Nanobody design against a BON domain-containing protein

A tryptophan sits in a loop of the target, a BON domain-containing protein from the Terrabacteria group, and two phenylalanines of the starting nanobody rest against it. All structures here are modeled, so read every effect on binding as a prediction rather than a measurement.

Target sequence: MTNTNTTVENQKQPDSYEIHLKGHLDARWTGWFDGFTITLTDSGETILTGSVADQAALHGLLKKVRDLGLPLLSINPIKQ

Starting nanobody: QVQLVESGGGLVQAGGSLRLSCAASGFTFSIIAMAWFRRAPGKEREFVAAIEWDGGDTFYTDSVKGRFTISRDHAKNTVSLQMNSLRPEDTAVYYCAASTLKGPSRVIRTYWGQGTRVTVSA

A model of the two together, with the target as the first chain:
Amino acid sequence: MTNTNTTVENQKQPDSYEIHLKGHLDARWTGWFDGFTITLTDSGETILTGSVADQAALHGLLKKVRDLGLPLLSINPIKQ
Amino acid sequence: QVQLVESGGGLVQAGGSLRLSCAASGFTFSIIAMAWFRRAPGKEREFVAAIEWDGGDTFYTDSVKGRFTISRDHAKNTVSLQMNSLRPEDTAVYYCAASTLKGPSRVIRTYWGQGTRVTVSA
């Protein structure tokens, strides 16, 4: 039995991203980023690492980042 | 191992009340917050309420302020959501979430329950 992709329409391959925010994410927002690894650095940044299914999901993620009000420092794609 | 078990959902008439509970077990790392999220049919999961585990500060989405109260019981590792003045718009599956801070690397992990259904009829 071949593992078939149980994917939403319009995506070909999931991309992974590392997103750096200035400031620490407080407790109320941590559940907004389900599926992402969230690291609170000693330098006062939040790092979100994870995959998105397609460009629409990426834009939805960036909307959540904007709504946090923490400055976005960088977004970098991560290969495999 | 790690479990979050929600209870208290059901069918209620508009204007009524329900109390949801979520018991956390199997956690070996410090819980830093617990929260309730909900998902209505055809919609994305949305934030409802959260409580900081040690400090006890509470947070609510605007549409539930004044009607819902989140509380915690440290001894039982339980979070509750008292839902008063319920409206048909509150109909959703309600999910308990717990966030932990793991080790010196300060990585946050969020765990989810299976959900409990709340239906508010007119």

Numbering runs sequentially along each chain, not by an antibody scheme. Residues belong to the binder unless identified as the target's.

That tryptophan is target Trp32, and its partners are framework Phe37 and Phe47. Nearby, framework Arg45 and Trp112 engage target Asp34. Ala33, Phe59 and Ser99 meet the target's Ala27, Arg28 and Thr30 respectively. In CDR3, Arg106 and Ile108 form backbone hydrogen bonds with a target strand at Leu40 and Ile38. Each round applies its swaps to the incumbent, the best design so far.

Round 1. The A33L/F59D variant is predicted to be a weaker binder than the starting design. Ala33 in CDR1 lies against target Ala27, and Phe59 in CDR2 against target Arg28. Aspartate could in principle pair with that arginine, but it gives up a broad aromatic face. The variant has no reliable placement, so its contacts are unknown.

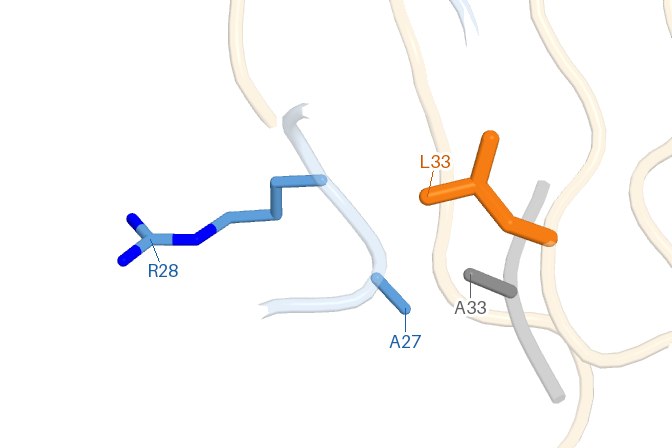
A33L near target Ala27 and Arg28, with the old side chain gray, the new one orange and target residues blue. Dashes in these pictures mark polar contacts in a single prediction; some don't hold up in repeat predictions, and the text doesn't count them.

Round 2. Given F29H/I51L/E52R/I108M, the model expects greatly improved binding, and this becomes the incumbent. Glu52 in CDR2 only grazes target Ala27, whereas Arg52 forms a salt bridge with target Asp26. Met108 keeps the backbone bond and packing with target Ile38, but trades the target's Thr30 and Leu40 for its Leu25. Leu101 now rests on target Leu40, while Phe37 and Ser99 close in on target Thr30. Positions 29 and 51 make no lasting contact, so charge pairing and methionine's flexible reach are the likeliest explanations, though neither is tested alone.

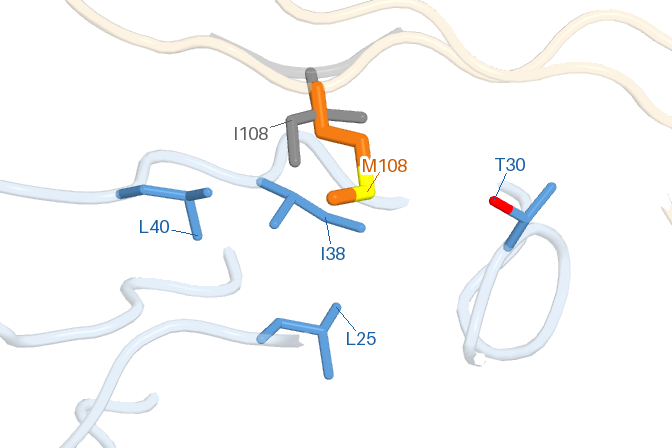
I108M among target Leu25, Thr30, Ile38 and Leu40.

Round 3. As for I32K/A50Y, the nanobody ends up binding far worse in the model. In the incumbent, Ile32 of CDR1 leans on target Ala27 and Ala50 of CDR2 just reaches target Arg28. No dependable complex emerges. Tyrosine may be too large for alanine's space, or lysine may put charge into a nonpolar contact.

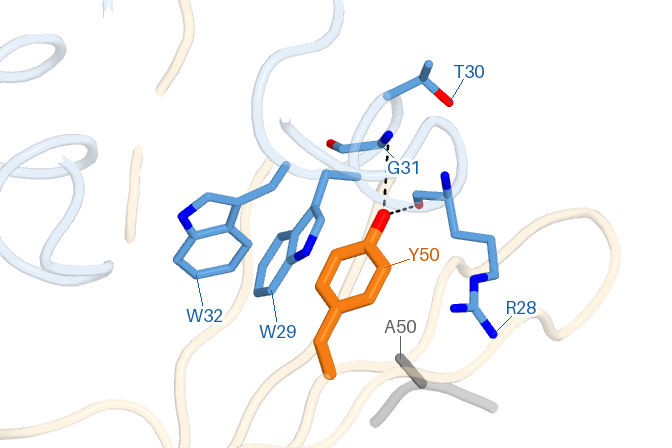
A50Y beside target Arg28, Trp29, Thr30, Gly31 and Trp32.

Round 4. Calculations indicate that L101F/R106N/V107A strongly disfavors complex formation. All three CDR3 positions face the target strand: Leu101 and Arg106 sit against its Leu40, and Val107 skims its Thr37 through Thr39. The variant cannot be placed with confidence. Asparagine could still make Arg106's backbone bond, so altered side-chain packing is a plausible cause.

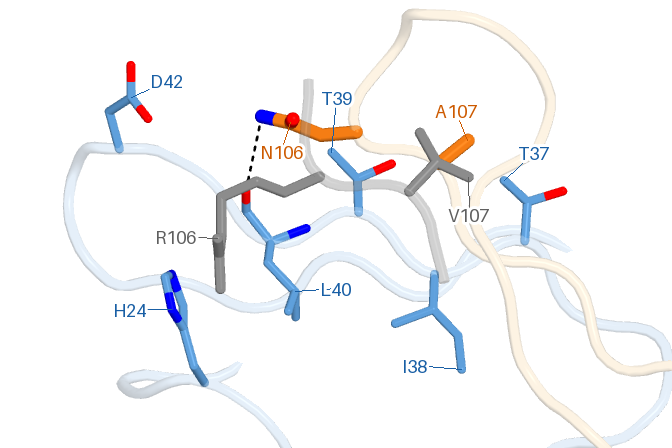
R106N/V107A with target His24, Thr37, Ile38, Thr39, Leu40 and Asp42.

Round 5. Checked in silico, A33T/F59N/S99Q/V107W looks like a major downgrade. The swaps enlarge the alanine beside target Ala27, remove the ring on target Arg28, lengthen the CDR3 serine that hydrogen-bonds to target Thr30, and add bulk by the strand. With no trustworthy pose, the loss cannot be assigned among them.

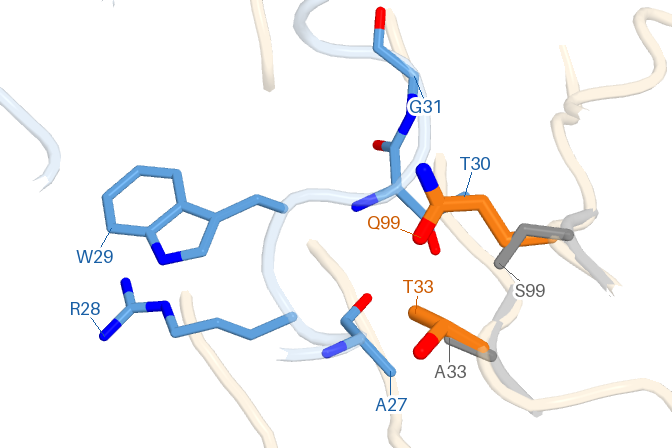
S99Q/A33T laid onto the earlier design's pose, with target Ala27 through Gly31.

Round 6. The F59Y/A97S/R106H variant is predicted to bind far more weakly than the incumbent. Tyr59 still lies on target Arg28, and His106 retains both packing and the backbone bond with target Leu40. However, position 97 loses its faint contact with target Thr30, Phe37 and Ser99 stop packing there, and Leu101 leaves target Leu40. Met108 picks up both target residues. These modest shifts do not readily explain so large a drop.

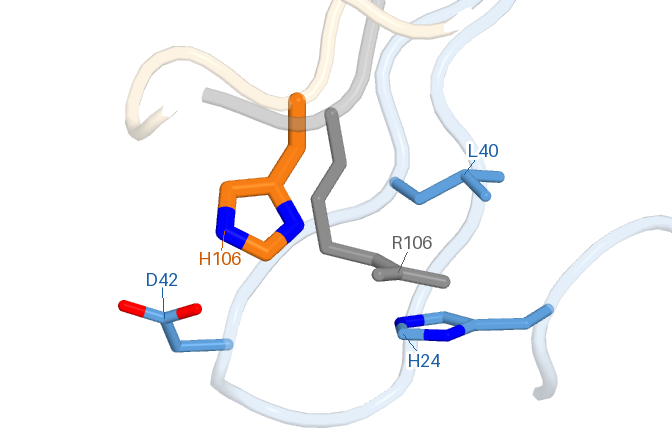
R106H near target His24, Leu40 and Asp42.

Round 7. Given A50K/R52H/P104N, the model expects sharply diminished binding. It finds no convincing arrangement for the variant. Histidine, shorter and mostly neutral, is probably a poor substitute in Arg52's salt bridge to target Asp26, and Lys50 would bring positive charge near target Arg28. Pro104 in CDR3 has only a glancing contact with target Asp42 to lose.

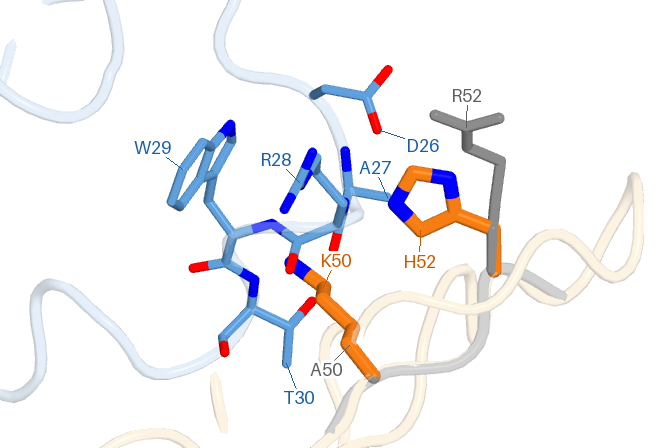
R52H/A50K laid onto the earlier design's pose, with target Asp26 through Thr30.

Round 8. With F59L/L101I/T110S, predicted binding ends up far worse. The swaps look conservative, yet they remove the aromatic face on target Arg28, move the branch point of the side chain on target Leu40, and trim a CDR3 threonine that brushes target Thr30 and Gly31. Shape may matter as much as hydrophobicity here, although the new pose is too uncertain to tell.

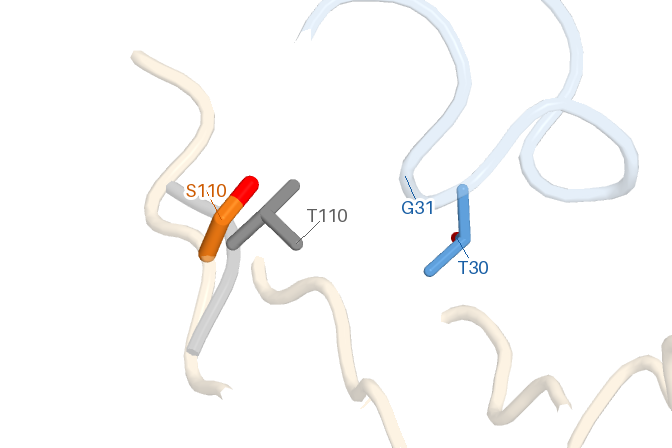
T110S laid onto the earlier design's pose, beside target Thr30 and Gly31.

Round 9. Calculations indicate that T100S/V107T/M108I heavily disfavors the complex. Position 100 stays clear of the target, and Thr107 skims the strand as valine does. The restored Ile108 keeps its backbone bond but abandons target Leu25 for target Thr30 and Leu40. This reversal supports the inference that methionine's reach matters, though two other swaps accompany it.

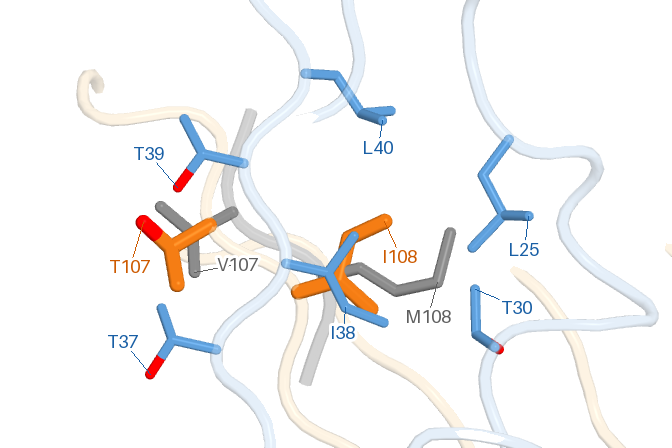
M108I/V107T with target Leu25, Thr30 and Thr37 through Leu40.

Round 10. In silico, R52N/L101I/R106H looks like a steep downgrade. The nanobody adopts a different pose, with Asn52 hydrogen-bonding to the backbone of target Asp67, Ile101 against target Gly69 and Leu70, and His106 against target Lys22 and Pro71. These replace the salt bridge to target Asp26 and the hold on target Leu40. Weakening both anchors together may leave the original site unable to retain the binder.

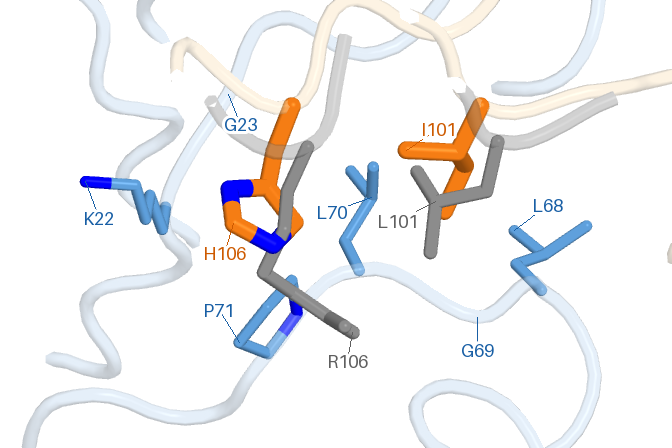
R106H/L101I, with the old binder laid onto the new pose, near target Lys22, Gly23 and Leu68 through Pro71.

Round 11. The A33G/K102N/S105T variant is predicted to be a stronger binder, and it replaces the round 2 design as incumbent. Where alanine presses on target Ala27, Gly33 only lightly meets target Ala27 and Thr30. In CDR3, position 102 remains out of steady contact and Thr105 just grazes target Thr39. Removing a methyl group may let the target loop settle more comfortably, but the contacts offer no clear explanation.

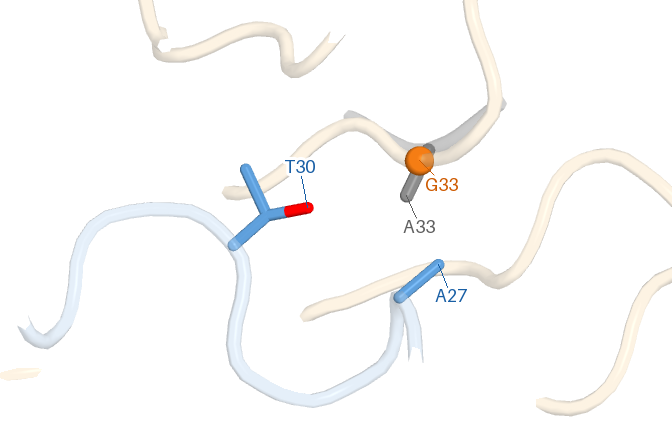
A33G beside target Ala27 and Thr30.

Round 12. Given A50W/A98Y, the model expects much poorer binding. Trp50 gains packing on target Ala27 and Arg28, and Val107 and Met108 add contacts too, while Tyr98 in CDR3 makes no steady one. But Ala35 and Ser99 no longer pack against target Thr30, and Arg45 loses its salt bridge to target Asp34. The added bulk seems to buy new contacts at the expense of more useful ones.

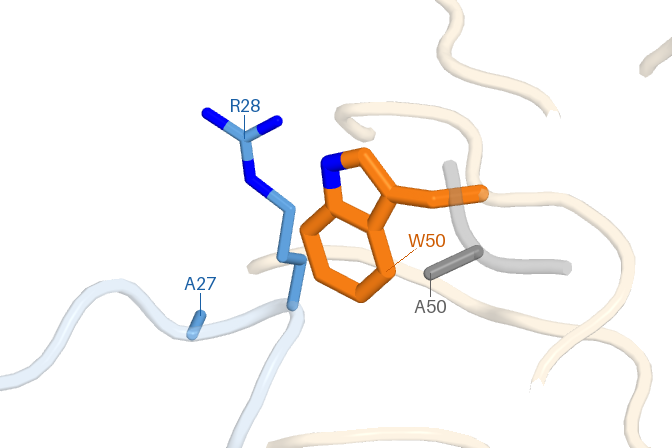
A50W beside target Ala27 and Arg28.

Round 13. As for F59S/M108L, the modeled nanobody ends up binding worse. Ser59 hydrogen-bonds to target Arg28 instead of lying against it, and joins Phe47 in contacting target Trp29, while Arg52 takes up packing on target Arg28. Leu108 behaves like isoleucine, meeting target Thr30 and Leu40 but missing target Leu25, and Ala35 comes away from target Thr30. The new contacts apparently do not repay those lost.

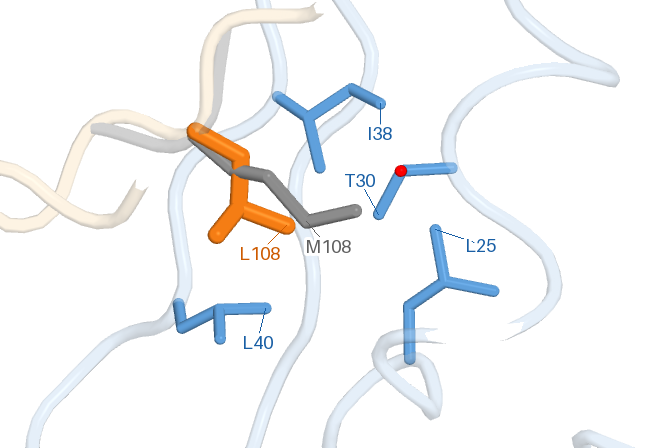
M108L among target Leu25, Thr30, Ile38 and Leu40.

Round 14. Calculations indicate that R52Q/A98G disfavors complex formation. Neutral Gln52 rests on target Ala27 instead of pairing with target Asp26, and Met108 slips off target Leu25. Gly98 stays in marginal contact with target Thr30, as alanine does, which makes the missing salt bridge the likelier cause.

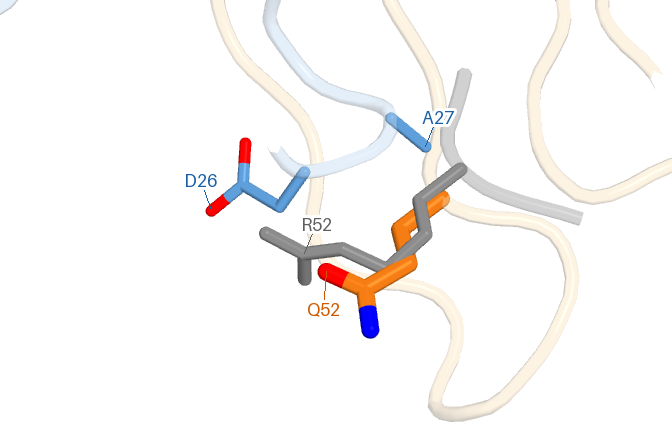
R52Q near target Asp26 and Ala27.

Round 15. Checked computationally, G33N/A98T looks like a large downgrade. Gly33 and Ala98 both lie just within reach of target Thr30, and both are replaced by larger, polar residues. The model settles on no reliable pose. Crowding is a reasonable guess, since every variant that enlarges either position fares worse.

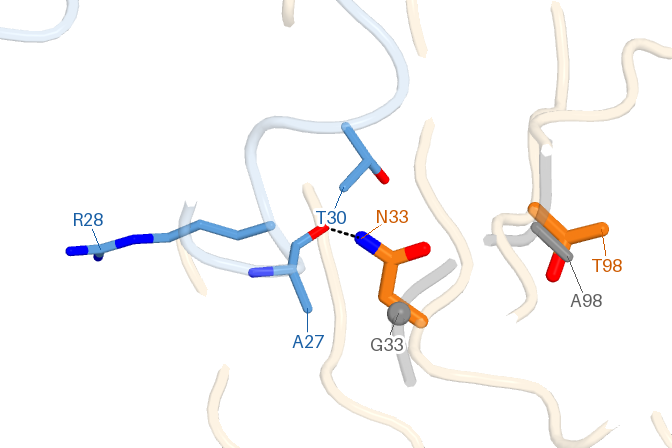
G33N/A98T with target Ala27, Arg28 and Thr30.

Round 16. The S30P/P104R variant is predicted to bind more strongly than the incumbent, and both swaps are kept. Neither position 30 in CDR1 nor position 104 in CDR3 makes a steady target contact before or after, so contacts do not explain the gain. Proline might stiffen CDR1, or arginine might alter CDR3's flexibility and charge.

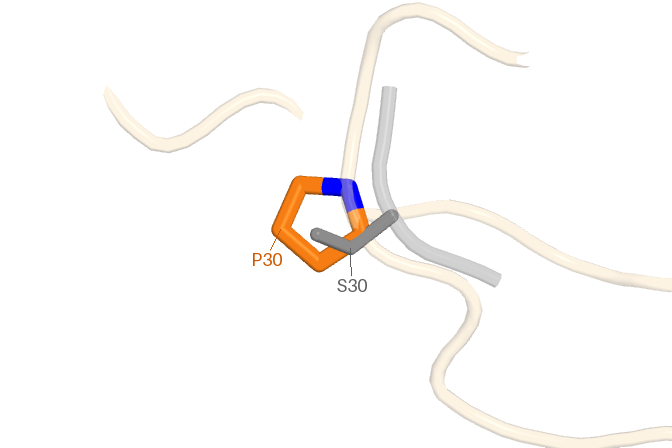
S30P, with no target residue close enough to be drawn.

The round 16 design is the best overall, with a confidently modeled interface and far better predicted binding than the start. It carries F29H/I51L/E52R/I108M, A33G/K102N/S105T and S30P/P104R.

Final nanobody: QVQLVESGGGLVQAGGSLRLSCAASGFTHPIIGMAWFRRAPGKEREFVAALRWDGGDTFYTDSVKGRFTISRDHAKNTVSLQMNSLRPEDTAVYYCAASTLNGRTRVMRTYWGQGTRVTVSA

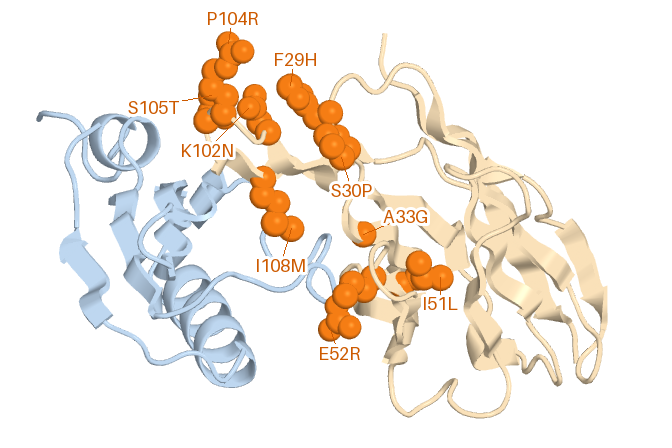
The whole final complex, with the target pale blue, the binder pale orange and side chains that differ from the start as orange spheres.

The predictions favor a binder that holds both the target's loop and its neighboring strand. In the final model, Arg52, Arg45 and Arg106 pair with target Asp26, Asp34 and Asp42 respectively. Aromatic side chains cover the loop: Phe37 and Phe47 on target Trp32, Trp112 on target Gly31 and Asp34, and Phe59 on target Arg28. Along the strand, positions 106 and 108 supply backbone hydrogen bonds, Leu101 covers target Leu40, and the unbranched Met108 reaches target Leu25.

Around target Ala27 through Thr30, the predictions favor small residues: Gly33, Ala35, Ala50, Ala98 and a hydrogen-bonding Ser99. Because swaps always come in groups and the framework contacts are never varied, each preference is an inference. With that caution, the models argue against bulk at 33, 50 or 98, a branched side chain at 108, and replacing Arg52, Phe59, Leu101 or Arg106.